Target, the bacterial CRISPR type III-B protein Cmr5: MGDLKNVNLQVAQFALEKVKEVLNYYEKEILKCKEEEREQIEKKQKMLSSKYKTLSKKMTVLIQKNGLIGTLVFILSKVKKEKANELVLQHIINWCEEDCKLDFLRVDKENTNPNEAFIENITKLSNQEYRLVTKEIMNLFGWIKRFTDGMIEGEVQND

Starting minibinder, 88 residues: SEIERLKAEELRLVMQLDRIADKIDALQAELDGAEAMYAEAPSDEIEAQIKDIRRQMFKLIMEFERTFKKLNKVEAQLAKAKAEAANQ

Predicted structure:
């Protein structure tokens, strides 16, 4: 009983740290900016936070409908355009590296295309490993959803 | 001993974090339900309910963060105490 709850608290702590990173992504820029620039940078921060919340809330549905690999490829296709997609993918990769049970997903530090290498590693998993990784990522986004719902006020439209 | 006291405090904080996490999870389920009802039939009453649930979740998340900071401090103290005992 304690072991299962202790593992759940580990992923919750990770998720909280990542949501806070998103909320404060432009914090240093806001602190350094001229007063006339502040409103624009704060809008940029609110937009990032809102897009991260929206994408994170969709993750479990996307995985259920399209599978883990399909979802990761979809997210990857937009990382150059969308900081939120880049952060979601980075957070998945960082979680998998921190969870020692998933060592075979670890990407070589020398790799110049770490996002693609991570997805390639997932394509090589056994069926049991694939289901485990899928469950771990879905659990992560369950906690991210809880924290984004509580910490990121949605704009007036659908979040 | 100091180590035993710190281990007891660590366990107490882990149990507290688990209780806070359970409360957050319950509020998430309520929020999902309220958002589904709002999508079907928007109303000021449901919108107010959603805002109240989010406010309660925010309060619990702040408590979770504070409690985790305490746990991290206790774990650092425990590691120091274990290292000092090993040098004895």
């Amino acid at each position: 009983m304690g072991d299962l709850k202790n593992v759940n608290l580990q992923v919750a702590q990770f998720a909280l740290e990542k949501v806070k990173e998103v909320l404060n992504y432009y914090e240093k820029e806001i602190l350094k900016c001229k007063e006339e620039e502040r409103e624009q940078i704060e809008k940029k921060q609110k937009m990032l936070s809102s897009k991260y919340k929206t994408l994170s809330k969709k993750m479990t549905v996307l995985i259920q409908k399209n599978g883990l690999i399909g979802t990761l490829v979809f997210i990857l296709s937009k990382v150059k355009k969308e900081k939120a997609n880049e952060l979601v993918l980075q957070h998945i990769i960082n979680w998998c590296e921190e969870d020692c049970k998933l060592d075979f997903l670890r990407v070589d530090k020398e790799n110049t295309n770490p996002n693609e290498a991570f997805i390639e590693n997932i394509t090589k998993l056994s069926n049991q490993e694939y289901r485990l990784v899928t469950k771990e990522i879905m659990n992560l986004f369950g906690w991210i959803k809880r924290f984004t719902d509580g910490m990121i006020e949605g704009e007036v439209q659908n979040d | 001993s100091e180590i035993e006291r710190l281990k007891a405090e660590e366990l107490r904080l882990v149990m507290q974090l688990d209780r806070i996490a359970d409360k957050i999870d319950a509020l998430q389920a309520e929020l999902d339900g309220a958002e589904a009802m709002y999508a079907e039939a928007p109303s000021d009453e449901i919108e107010a309910q959603i805002k109240d649930i989010r406010r309660q979740m925010f309060k619990l998340i702040m408590e979770f963060e504070r409690t985790f900071k305490k746990l991290n401090k206790v774990e650092a103290q425990l590691a120091k105490a274990k290292a000092e005992a090993a040098n004895q």

The binder lays two helices across a mostly helical site. The target offers nonpolar surface at Leu9, Ala12, Leu16, Trp143, Phe147, Gly150 and Met151, along with charged side chains including Lys20, Lys57, Lys145, Arg146 and Asp149. All structures here are computer models, and the effects on binding are predicted from them rather than measured. Each trial mutates the parent, meaning the best binder so far.

What does V14A/Q28S do to the starting design?

Prediction: Predicted affinity increases greatly. On the binder's first helix, Gln28 hydrogen-bonds to target Asp149. The shorter Ser28 keeps that bond, adds one to target Lys145 and rests against Arg146, so a small polar group seems to fit well here. Binder position 14 only grazes the target as either valine or alanine. The contacts point to serine, but the two mutations are not tested apart. Both carry forward.

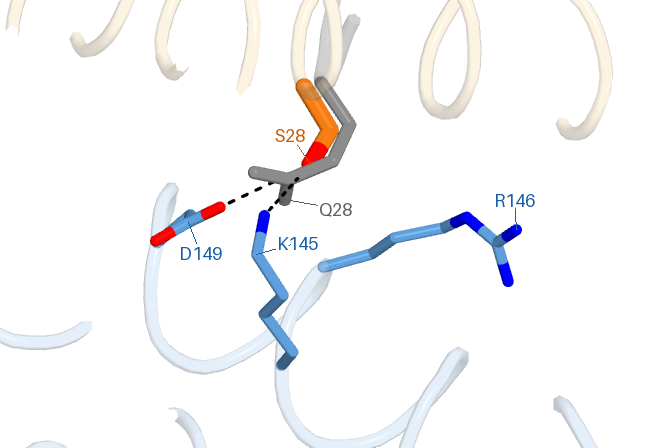
Q28S, with the old side chain in gray, the new one in orange, and target Lys145, Arg146 and Asp149 in blue. Each close-up shows one of several predicted models, with close polar atoms joined by dashes; the description keeps to bonds found in a majority of the models.

How does this parent respond to A21W/S28Q?

Prediction: The pair is expected to reduce affinity sharply. Binder Ala21 sits against target Trp143, and tryptophan extends that contact to Arg146. The restored Gln28 still bonds to target Asp149 but loses the hydrogen bond to Lys145. The binder also shifts, and its Phe64 leaves target Leu9, suggesting that the added bulk disturbs the fit of both helices. The parent stays.

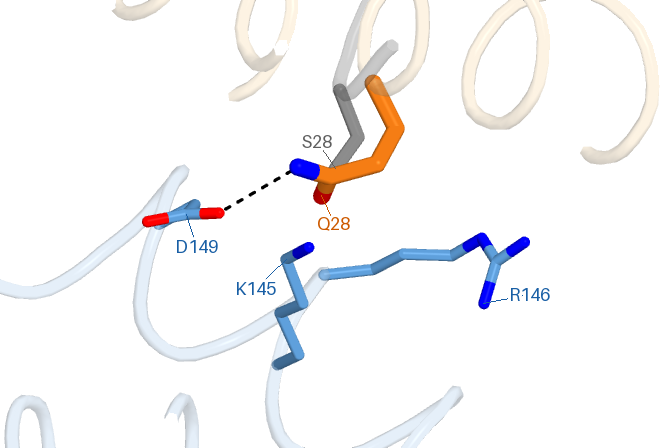
S28Q beside target Lys145, Arg146 and Asp149.

What follows from D32Q alone?

Prediction: Predicted affinity decreases. Asp32, on the binder's first helix, forms a salt bridge with target Lys145 while lying near the negative Asp149. Neutral glutamine makes no lasting contact. The bridge is apparently worth more than relief from that repulsion, and Asp32 is retained.

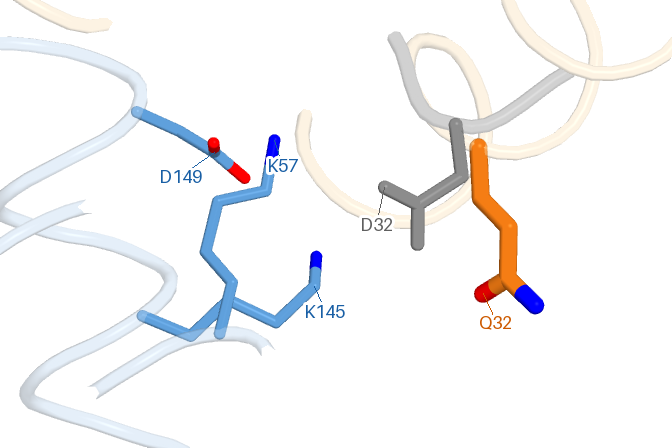
D32Q with target Lys57, Lys145 and Asp149.

How does E10L/F68T fare?

Prediction: Modelled affinity falls, and neither mutation is kept. Phe68, on the binder's second helix, lies against target Leu9 and Gln13, whereas threonine reaches only Gln13. Binder Glu10 brushes target Leu4, and its replacement finds no stable partner. Losing the ring's nonpolar contact is the likelier cause, though position 10 may contribute.

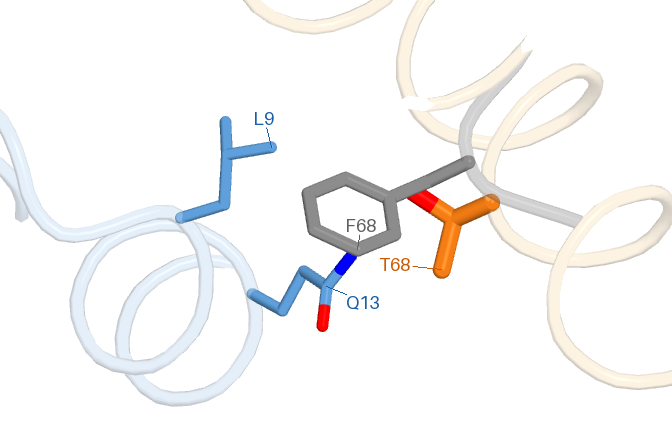
F68T near target Leu9 and Gln13.

What about F58S, on the same helix?

Prediction: Expected affinity is essentially unchanged. Binder Phe58 leans on target Met151, while serine merely skims Gly150. The ring seems dispensable, perhaps because binder Ile61 also covers that methionine. The parent keeps Phe58.

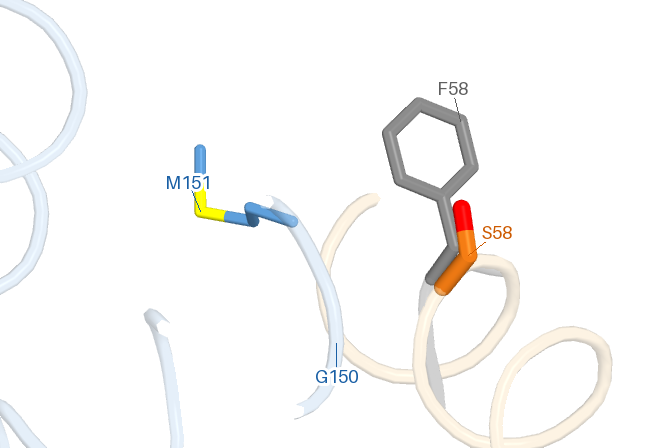
F58S with target Gly150 and Met151.

Where does Y38F/E65K lead?

Prediction: Predicted affinity decreases steeply, so the parent stands. Binder Glu65 touches target Leu16 and forms a salt bridge with Lys20. Lysine preserves the leucine contact but puts two positive charges together, a plausible source of the loss. Binder position 38 has no consistent contact with either ring, although its effect is not isolated.

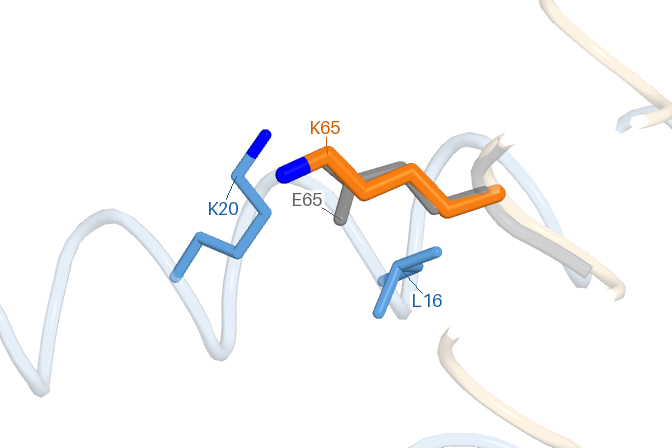
E65K beside target Leu16 and Lys20.

Does D18M change the picture?

Prediction: Computed affinity stays about level. In the parent, Asp18 on the first helix only grazes target Asn6 and Leu9. Methionine settles against that leucine, a reasonable nonpolar pairing, yet the added contact brings no clear benefit. It is not carried forward.

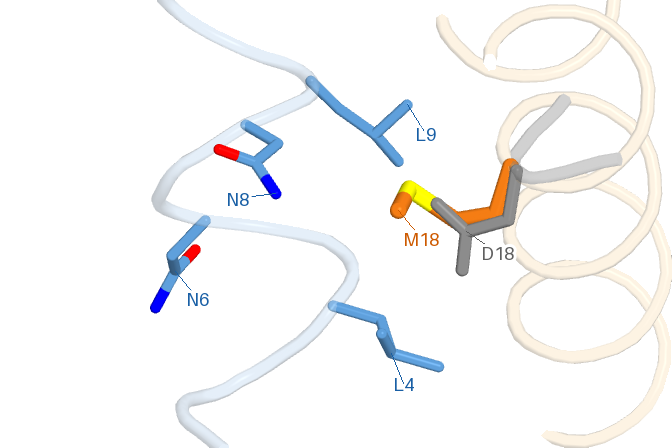
D18M among target Leu4, Asn6, Asn8 and Leu9.

What happens with S28Y/F68A?

Prediction: These mutations are expected to reduce affinity greatly, and both are set aside. The variant cannot be placed reliably on the target, so its contacts are unknown. Judging from the parent, tyrosine may crowd the space by target Lys145, Arg146 and Asp149, while alanine removes the ring that covers target Leu9 and Gln13.

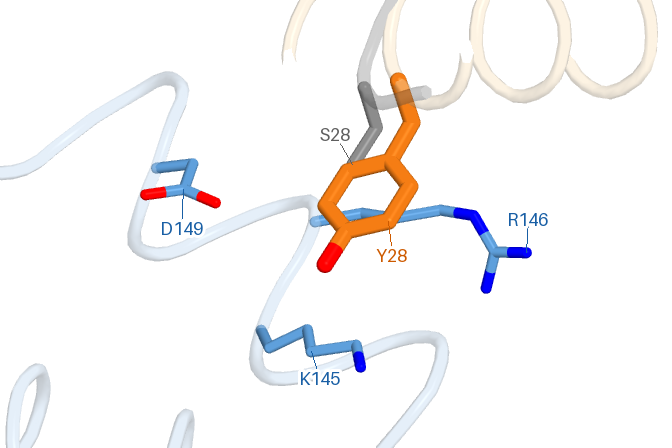
S28Y with target Lys145, Arg146 and Asp149.

And with L17M/S28W?

Prediction: A large decrease in affinity is predicted, again without a dependable binding arrangement. In the parent, Leu17 meets target Leu9, and Ser28 bonds to target Lys145 and Asp149. Tryptophan may be too large for the serine's place, in line with the other bulky replacements there, but methionine could share the blame. The parent is unchanged.

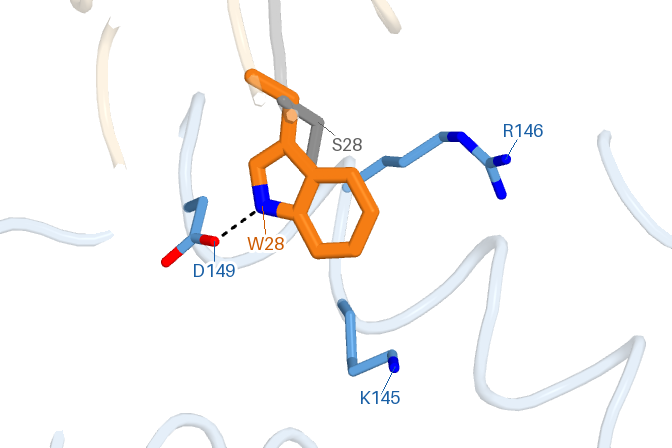
S28W with target Lys145, Arg146 and Asp149.

What is the effect of D25H/E65H?

Prediction: Predicted affinity drops markedly. Binder Asp25 and Glu65 form salt bridges with target Arg146 and Lys20, respectively. Each histidine keeps the same partner through a hydrogen bond instead. Histidine's bulky ring and mostly neutral state may suit one or both sites poorly, and this trial cannot say which. Neither mutation is adopted.

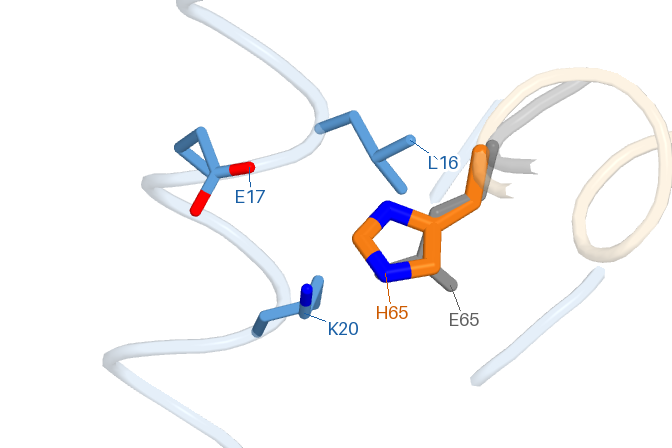
E65H near target Leu16, Glu17 and Lys20.

How does D18L/A21I compare with the parent?

Prediction: It is expected to reduce affinity and is not kept. Binder Leu18 now lies against target Asn6 and Leu9, and Ile21 reaches Leu9 as well as Trp143. Meanwhile, binder Phe64 loses target Leu9, and binder Asp25 no longer rests against target Arg146. The new contacts may come at the expense of more useful ones.

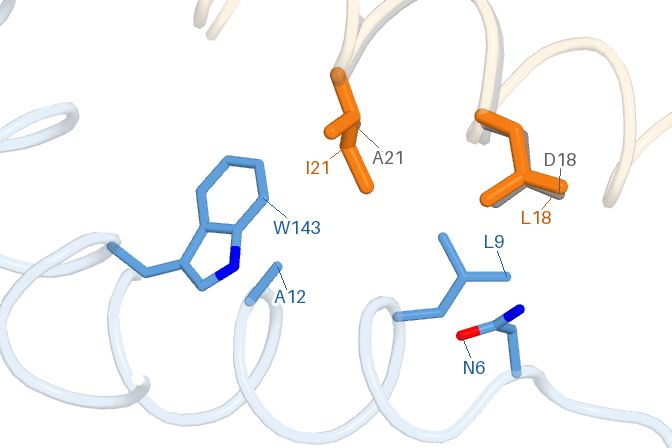
D18L/A21I with target Asn6, Leu9, Ala12 and Trp143.

What does E65D do?

Prediction: Predicted affinity increases, and Asp65 joins the parent. Shorter by one carbon, aspartate preserves both the contact with target Leu16 and the salt bridge to Lys20, though it also lies near the target's negative Glu17. A less flexible side chain might hold the bridge at lower cost, but the contacts alone do not explain the gain.

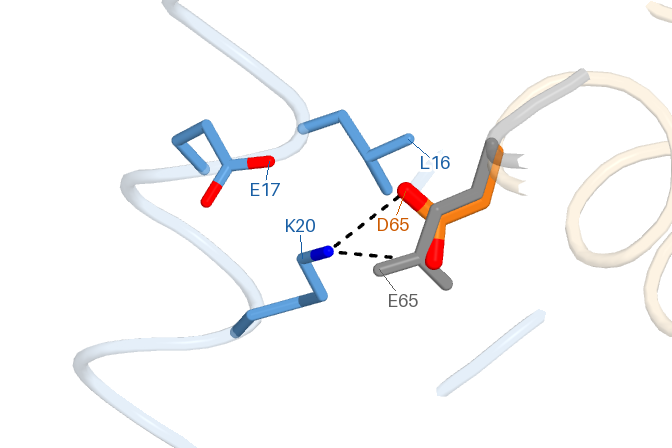
E65D beside target Leu16, Glu17 and Lys20.

How does the new parent take D25W/D65K?

Prediction: Expected affinity falls far below the parent's, and no trustworthy pose emerges. The mutations remove the acids that pair with target Arg146 and Lys20. A large ring by the arginine and a positive charge by the lysine could each be disruptive. Both are discarded.

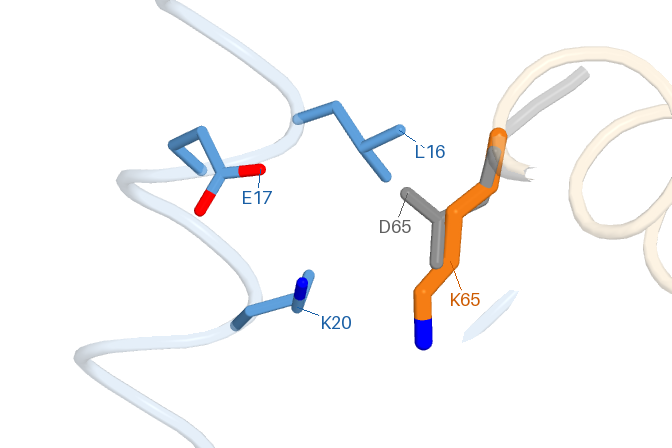
D65K with target Leu16, Glu17 and Lys20.

What comes of A14Y/I61K?

Prediction: Predicted affinity decreases greatly, leaving the parent in place. Binder Ala14 hardly reaches target Leu9, whereas Ile61 sits on target Phe147, Gly150 and Met151. Burying a charge on that nonpolar patch is probably costly. However, the variant's placement is uncertain, and tyrosine may also interfere.

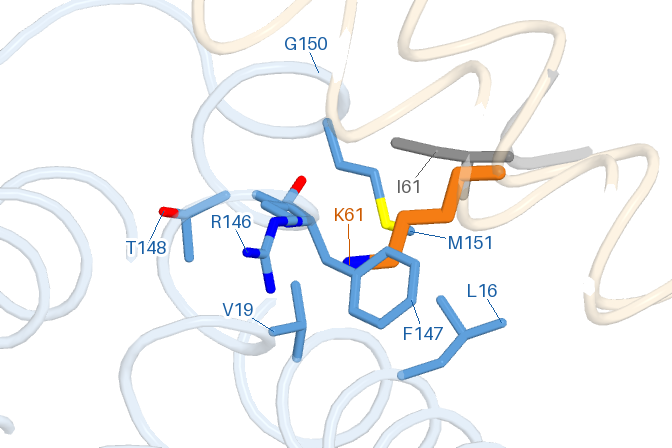
I61K laid onto the parent's pose, with target Leu16, Val19, Arg146, Phe147, Thr148, Gly150 and Met151.

Where does D25S/E47K leave the design?

Prediction: The pair is expected to enhance affinity, and both mutations carry forward. Binder Ser25 stays against target Arg146, trading the salt bridge for a hydrogen bond. On the second helix, Lys47 reaches target Val156, where Glu47 had no regular partner, and binder Arg54 gains a hydrogen bond to target Gln157. Either mutation could supply the benefit, but a charge at position 25 appears unnecessary in this combination.

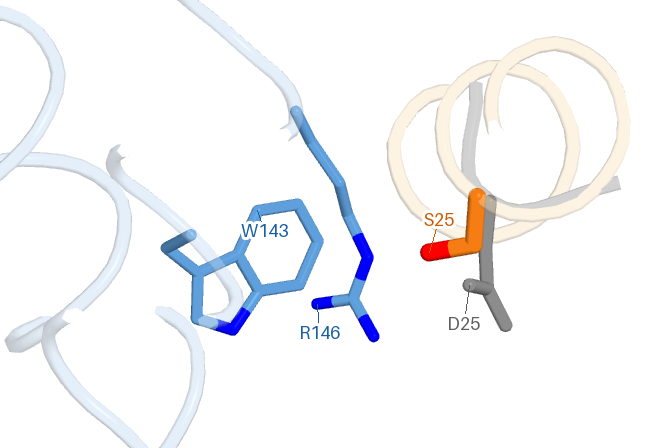
D25S beside target Trp143 and Arg146.

What results from L31K/I61L?

Prediction: Modelled affinity decreases sharply, so neither mutation is retained. Binder Leu31 rests on target Asp149. Lysine forms a salt bridge there but also approaches the target's positive Lys53 and Lys57. Binder Leu61 keeps target Phe147, Gly150 and Met151, yet misses Leu16, which isoleucine reaches in this parent. Binder Arg54 also loses its bond to target Gln157. Repulsion, altered side-chain branching or both may be responsible.

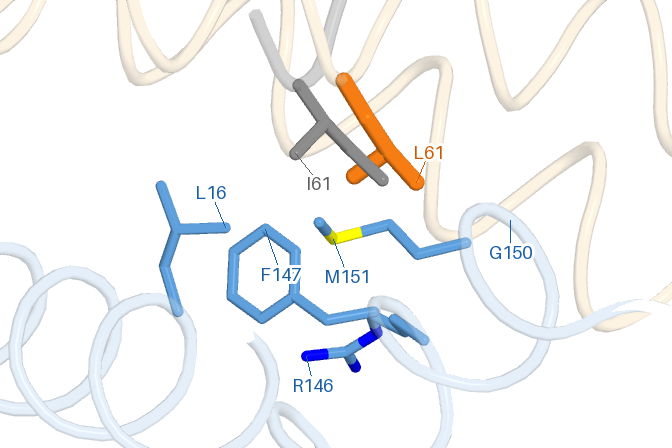
I61L among target Leu16, Arg146, Phe147, Gly150 and Met151.

The best design of the series carries V14A/D25S/Q28S/E47K/E65D, and its predicted affinity is far higher than that of the start.

Its sequence: SEIERLKAEELRLAMQLDRIADKISALSAELDGAEAMYAEAPSDEIKAQIKDIRRQMFKLIMEFDRTFKKLNKVEAQLAKAKAEAANQ

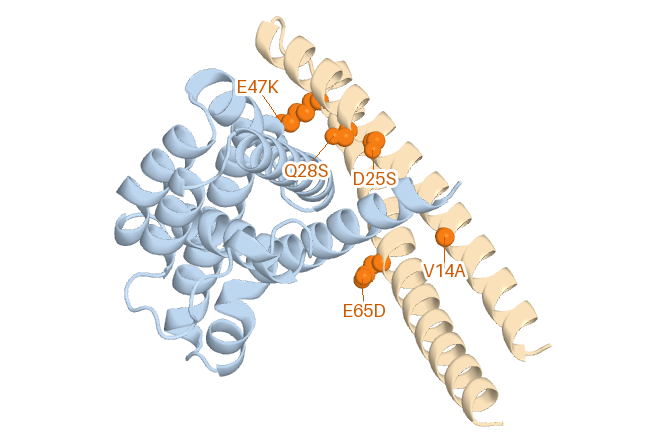
The final complex, with the target in pale blue, the binder in pale orange and side chains that differ from the start as orange spheres.

Against Cmr5, the predictions favor a nonpolar face on the binder's second helix: Ile61 on target Leu16, Phe147, Gly150 and Met151, with Phe64 and Phe68 around target Leu9. Beside that face they favor an acid at position 65, preferably aspartate, paired with target Lys20. On the first helix, they favor Asp32 opposite target Lys145 and small residues along target Trp143 to Asp149, namely Ala21 and the hydrogen-bonding Ser25 and Ser28. Support for these small residues, and for binder Lys47, Ile61 and Phe68, comes from paired mutations, while Phe64 is supported by its contacts alone.

Binder positions 18 and 58 appear more forgiving. The predictions disfavor variants with added bulk at 21, 25 or 28, a neutral amide at 32, lysine at 31, 61 or 65, or no ring at 68. An extra contact appears useful only when it suits the neighboring charges and leaves both helices well seated.